The target is thymopoietin, represented here by a sequence that may cover just one domain of the protein. The site is an acidic patch formed by a helix near the C-terminus and its flanking loops, with nonpolar side chains set among the carboxylates.

Target sequence: MAYKAKITFRDLQDNEYIYQVGEVYPREGYEPSKERVAEVLEKGGIEPVEPSKELTVKELKAKLDEAGIEYDAKAKKADLEELLKDAEEV

The starting design, a 91-residue minibinder: SNYYRRRADKALDELEKFAKSPEAKGMSKEELGRRGAEIVKKKLGLSDRDIAKARDLIRKFAVAIRKEFALARGYRPILAKKLEKILKANQ

Folding the sequences together gives this model.
């Protein structure tokens, strides 16, 4: 599981290294305990880096429905993605 | 505000009629977009520079009319809003 710094914070257990917002946690060469990672998570210092989550067809349709935009029920995923993008950019 | 939307809608009615025509059936996506853009430009009295701002949406709408009418119904209000903004900016 990879994480990124959510805020700028000093890590007392990593020689007081200062993580910047968006920096990968843990930094290369540092292996925090599972308990330490949980503590930093609980304090809101880091958040999981999930793979860029691609929206499912179901989620795309839900967003289009919320926006009041019609689409073909059998439309390809790519068409739904493009339609949503175009709607948001106007 | 309602004036520019009605003008945009009238231009889109013409574009839809063209895209449904037998002439449009065999066109490439690029040619469909080019011909569609000229129709809207002429109807609304827009410059080449202004119509270029909507050319991609015009192509997508025209292609959708020819291929997937439900998708075209989704694109129509998006394109109408775009054309409305272009028309208002020319005040």
């Amino acid at each position: 599981m990879a994480y990124k710094a959510k805020i700028t914070f000093r890590d007392l257990q990593d020689n007081e290294y200062i993580y910047q917002v968006g920096e990968v946690y843990p930094r290369e060469g540092y292996e925090p305990s599972k308990e330490r990672v949980a503590e930093v998570l609980e304090k809101g210092g880091i958040e999981p880096v999930e793979p860029s989550k691609e929206l499912t067809v179901k989620e795309l349709k839900a967003k289009l429905d919320e926006a009041g935009i019609e689409y073909d029920a059998k439309a390809k995923k790519a068409d739904l993605e493009e339609l949503l993008k175009d709607a948001e950019e106007v | 505000s309602n004036y520019y939307r009605r003008r945009a809608d009238k231009a889109l009615d013409e574009l839809e009629k063209f895209a449904k025509s037998p002439e449009a059936k065999g066109m490439s996506k690029e040619e469909l977009g080019r011909r569609g853009a000229e129709i809207v430009k002429k109807k609304l009295g827009l410059s080449d520079r202004d119509i270029a701002k909507a050319r991609d949406l015009i192509r997508k709408f025209a292609v959708a009319i020819r291929k997937e009418f439900a998708l075209a119904r989704g694109y129509r209000p998006i394109l109408a809003k775009k054309l409305e903004k272009i028309l208002k900016a020319n005040q």

All structures and outcomes here are computed predictions, not measurements. Each mutant makes one swap in the reference, the best design up to that point, and is compared with it.

## Mutant 1: Y75F

Binder Tyr75, in helix 4, rests against target Leu83 and Asp86 and hydrogen-bonds to the aspartate. Y75F removes only its hydroxyl. Predicted affinity falls sharply, and no reliable binding pose emerges. Since the ring remains, the lost hydrogen bond is the likely cause.

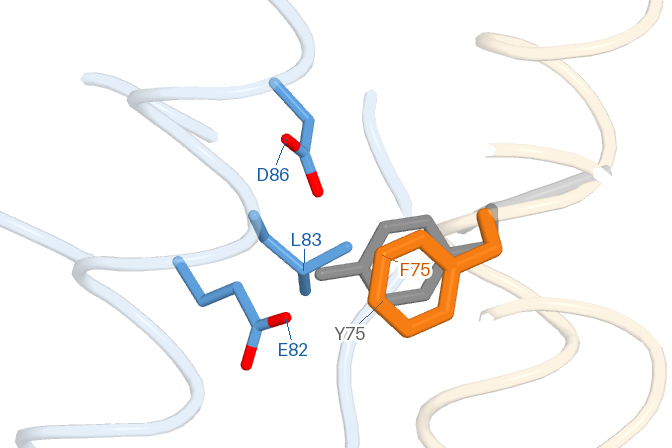
Y75F beside target Glu82, Leu83 and Asp86, with the old side chain gray, the new one orange and target residues blue. In every panel, a dashed line is a polar contact in that particular model; the text counts only contacts that most of the models share.

## Mutant 2: E68A

E68A replaces a glutamate in a binder loop, close to target Asp72 and Asp79. Predicted affinity rises greatly, and this mutant becomes the reference. Ala68 lies against target Asp72, while binder Lys67 gains a salt bridge to target Asp79. Relief of repulsion between like charges probably explains much of the gain.

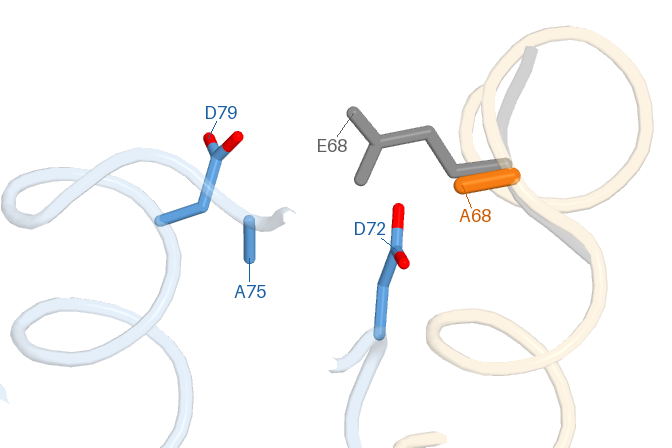
E68A with target Asp72, Ala75 and Asp79.

## Mutant 3: L57F

In helix 3, binder Leu57 contacts target Asp86. Swapping it for phenylalanine brings a steep fall in predicted affinity. The complex cannot be modelled with confidence, so the cause is uncertain, but a rigid ring may not fit the space that leucine occupies.

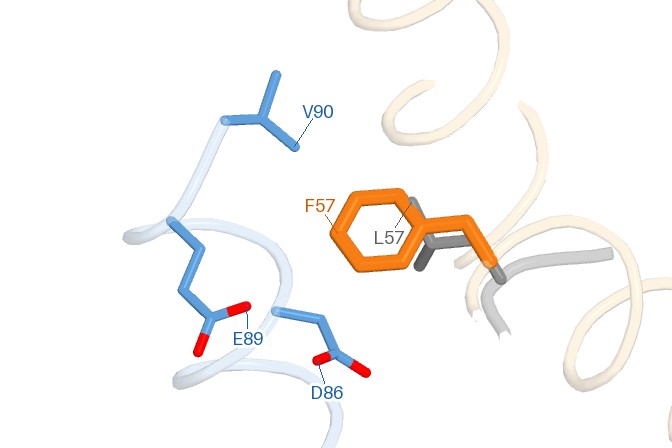
L57F near target Asp86, Glu89 and Val90.

## Mutant 4: Y75Q

Y75Q puts a flexible amide where the binder's tyrosine meets target Leu83 and Asp86. Predicted affinity falls far below that of the reference, with no dependable pose. Glutamine can donate a hydrogen bond, but it presumably lacks the broad, rigid surface with which tyrosine covers the leucine.

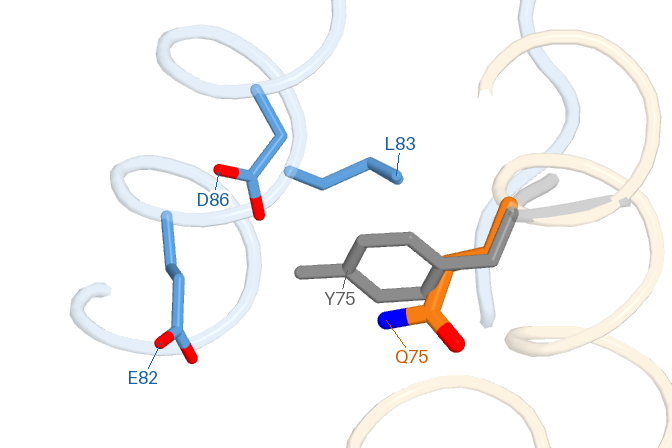
Y75Q laid onto the earlier design's pose, with target Glu82, Leu83 and Asp86.

## Mutant 5: Y75N

Y75N offers a shorter amide in place of the same binder tyrosine, against target Leu83 and Asp86. The fall in predicted affinity is large, and the binder's placement becomes uncertain. Asparagine probably supplies neither the ring's packing nor the reach of its hydroxyl.

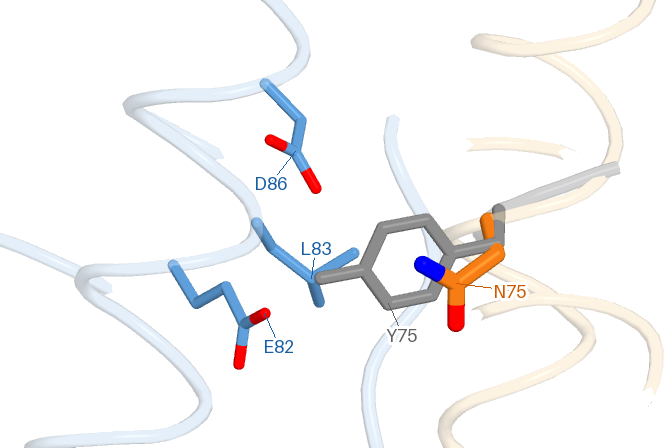
Y75N alongside target Glu82, Leu83 and Asp86.

## Mutant 6: L57Y

Binder Leu57, which touches target Asp86, becomes tyrosine, a ring bearing a hydrogen-bond donor. Predicted affinity falls heavily, leaving no trustworthy model of the contacts. The similar result with phenylalanine suggests that aromatic bulk is the difficulty, and that a hydroxyl does not offset it.

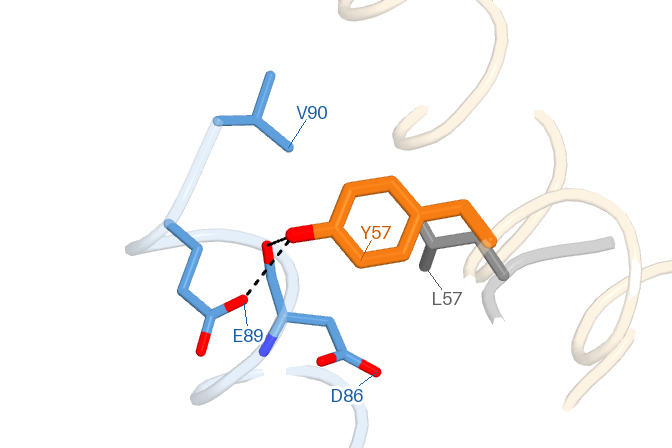
L57Y with target Asp86, Glu89 and Val90.

## Mutant 7: A70Y

Binder Ala70 sits at the start of helix 4, against target Asp72. With A70Y, predicted affinity falls a long way. The tyrosine contacts target Asp72 and Ala75 and hydrogen-bonds to the backbone of target Lys76. Binder Phe69 and Leu71 now meet target Asp79, and binder Ile78 trades target Asp86 for Leu83. Meanwhile, binder Lys67 loses its salt bridge and binder Ala68 leaves target Asp72. The large ring seems to shift the interface at a cost that the added contacts cannot repay.

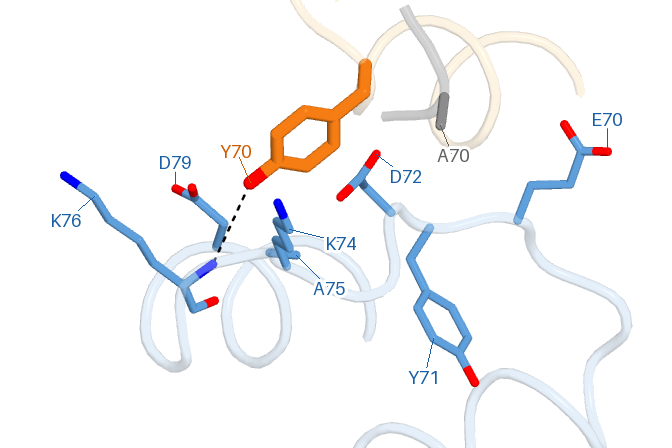
A70Y among target residues including Asp72, Ala75, Lys76 and Asp79.

## Mutant 8: A68Y

A68Y enlarges the binder loop alanine that rests on target Asp72. Predicted affinity falls, though less severely than in the preceding mutant. Tyr68 still touches that aspartate, but binder Ile78 loses contact with target Asp86. Alanine has now outperformed both glutamate and tyrosine, suggesting that this position suits a residue that is small as well as uncharged.

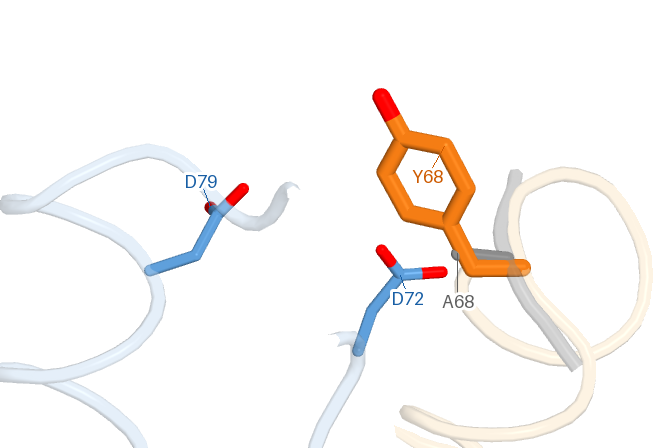
A68Y beside target Asp72 and Asp79.

## Mutant 9: R73M

Binder Arg73, in helix 4, lies against target Glu70 and forms a salt bridge with it. R73M keeps a long side chain but removes the charge. The result is a large fall in predicted affinity. Methionine only grazes the glutamate. Binder Ala68 and Ile78 part from target Asp72 and Asp86, respectively, although binder Leu71 gains target Asp79. The salt bridge probably helps hold the whole helix in place.

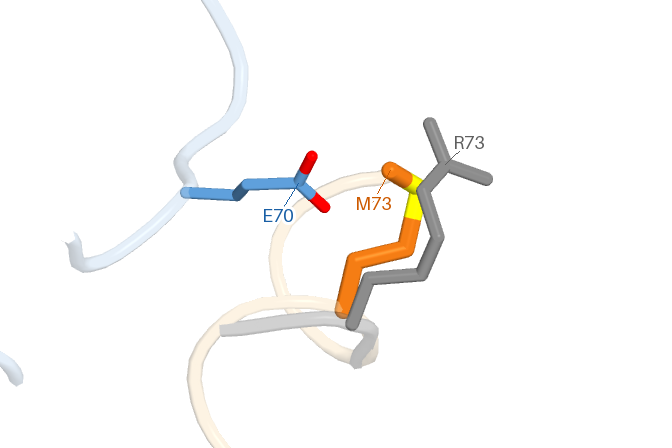
R73M opposite target Glu70.

## Mutant 10: R73K

R73K retains a positive charge where the binder's arginine pairs with target Glu70. Here too, predicted affinity falls steeply. Lysine scarcely reaches the glutamate. Binder Leu71 picks up target Asp79, but the salt bridge from binder Lys67 and the contact from binder Ala68 disappear. Charge alone appears insufficient: arginine's length and broad guanidinium group probably matter as well.

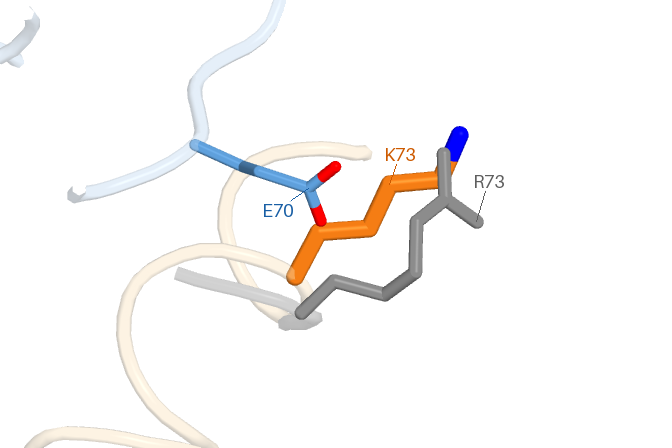
R73K with target Glu70.

## Mutant 11: L71N

In the current reference, binder Leu71 in helix 4 touches target Leu83. L71N substitutes a polar side chain of similar size. Predicted affinity rises, and the swap joins E68A in a new reference.

Asn71 keeps the leucine contact, adds target Tyr71 and hydrogen-bonds to the backbone of target Asp72. Binder Phe69 settles against target Asp72, Ala75 and Asp79. The new bond and packing apparently outweigh two losses, binder Lys67's salt bridge and binder Ala68's contact with target Asp72.

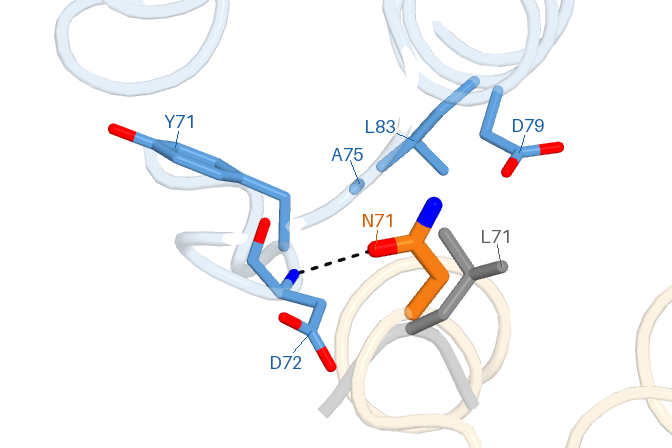
L71N amid target Tyr71, Asp72, Ala75, Asp79 and Leu83.

## Mutant 12: Y75F

Y75F is now made in the new reference, where binder Tyr75 still contacts target Leu83 and hydrogen-bonds to target Asp86. Once more predicted affinity falls sharply, and no convincing pose is found. The same result in two backgrounds strengthens the inference that the hydroxyl helps anchor the binder.

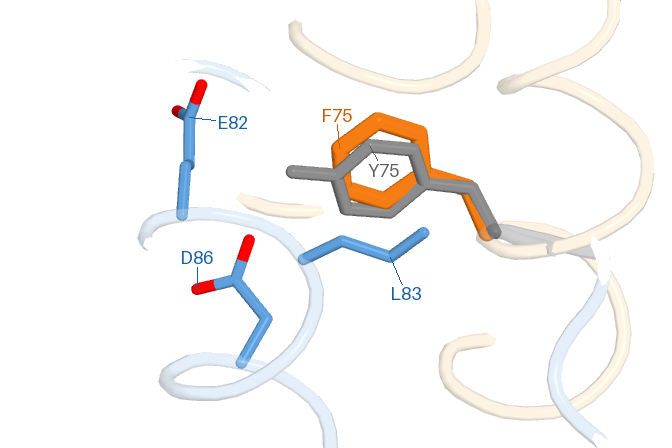
Y75F near target Glu82, Leu83 and Asp86.

## Mutant 13: I78F

Binder Ile78, in helix 4, nestles among target Ile69, Asp86, Ala87 and Val90. I78F preserves its nonpolar character but changes its size and shape. Predicted affinity falls by a wide margin. Without a reliable pose the explanation is tentative, but this cluster may fit a compact, branched side chain better than a flat ring.

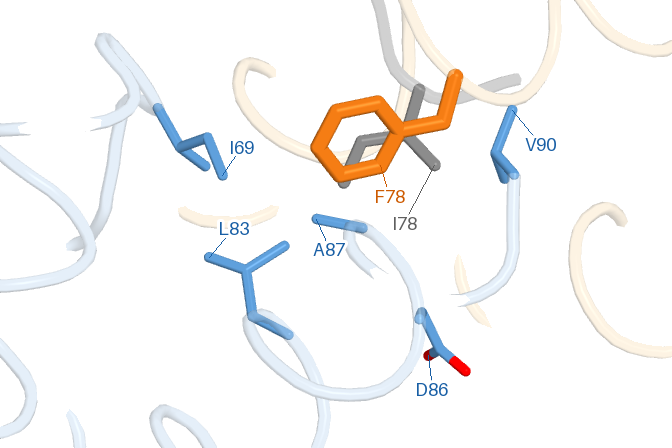
I78F with target Ile69, Leu83, Asp86, Ala87 and Val90.

## Mutant 14: F69M

The binder's loop residue Phe69 spans target Asp72, Ala75 and Asp79. When methionine takes its place, predicted affinity falls greatly. Met69 makes only glancing contact with target Asp72, and a backbone-to-backbone hydrogen bond between binder Gly74 and target Glu70 is lost. The ring probably both covers the target surface and steadies the adjoining helix.

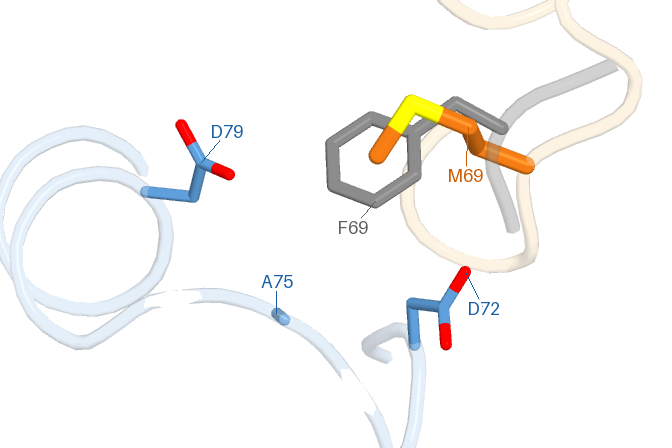
F69M beside target Asp72, Ala75 and Asp79.

## Mutant 15: A70G

A70G strips the methyl group from binder Ala70, which lies against target Asp72. Predicted affinity rises, and the swap is carried forward with E68A and L71N. Gly70 hydrogen-bonds to that aspartate through its backbone. Although glycine usually costs helix stability, here it may let the backbone approach more closely, a reading consistent with the poor showing of bulky tyrosine.

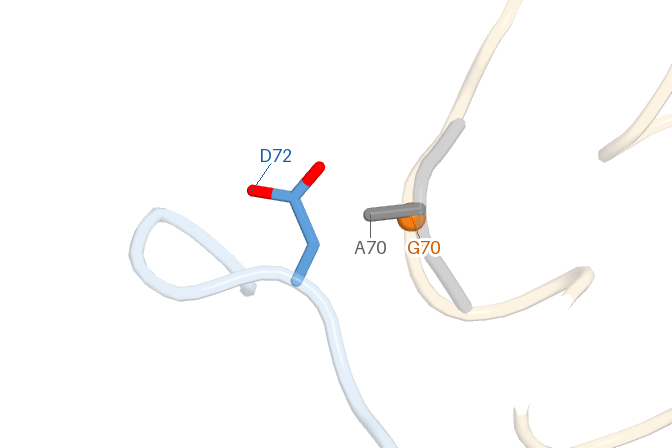
A70G next to target Asp72.

## Mutant 16: I78W

I78W places the largest aromatic side chain where binder Ile78 meets target Ile69, Asp86, Ala87 and Val90. A steep fall in predicted affinity follows, and the bound arrangement is unresolved. As with phenylalanine, crowding is a plausible cause.

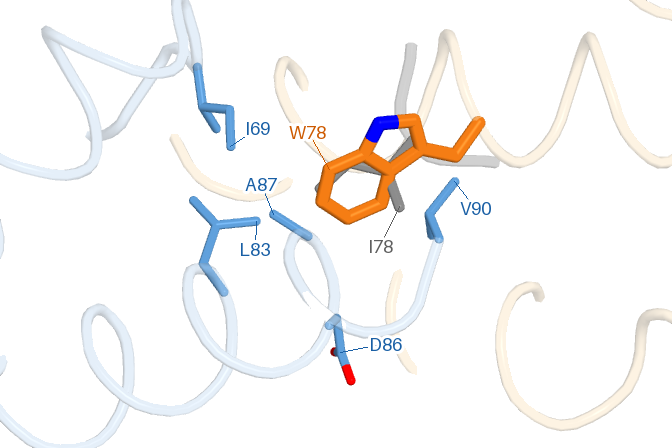
I78W among target Ile69, Leu83, Asp86, Ala87 and Val90.

## What the predictions favor

The best design is E68A/A70G/L71N. Its interface is confidently modelled, and its predicted affinity is far above that of the starting design.

Final sequence: SNYYRRRADKALDELEKFAKSPEAKGMSKEELGRRGAEIVKKKLGLSDRDIAKARDLIRKFAVAIRKAFGNARGYRPILAKKLEKILKANQ

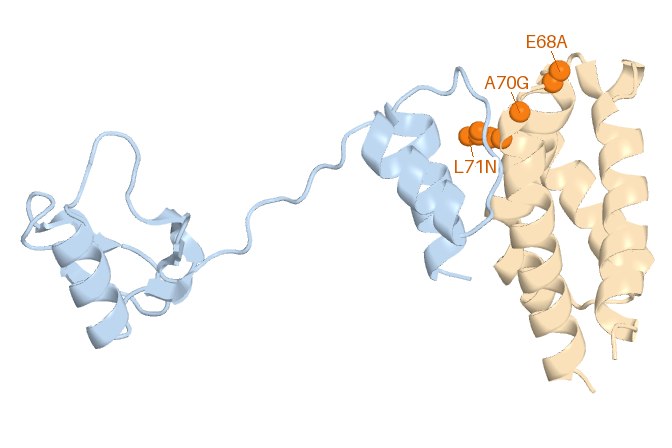
The final complex, with the target pale blue, the binder pale orange and side chains that differ from the start as orange spheres.

The predictions favor an interface carried by binder helix 4 and the loop before it. On the binder, they call for Tyr75 to cover target Leu83 and bond to target Asp86, Arg73 to pair with target Glu70, Ile78 to fit the largely nonpolar cluster, and Phe69 to lie across target Asp72, Ala75 and Asp79. Helix 3 contributes Leu57, which is preferred to either aromatic tried. Binder Lys60 forms salt bridges with target Glu82 and Asp86, and binder Lys81 touches target Val90, though no swap tests either.

Around target Asp72, the predictions favor close approach and hydrogen bonds involving the backbone, with small, neutral Ala68, minimal Gly70 and polar Asn71 on the binder. They disfavor a negative charge at binder position 68, aromatic bulk at 57, 68, 70 or 78, and even seemingly conservative swaps that remove the hydroxyl at 75 or the guanidinium at 73.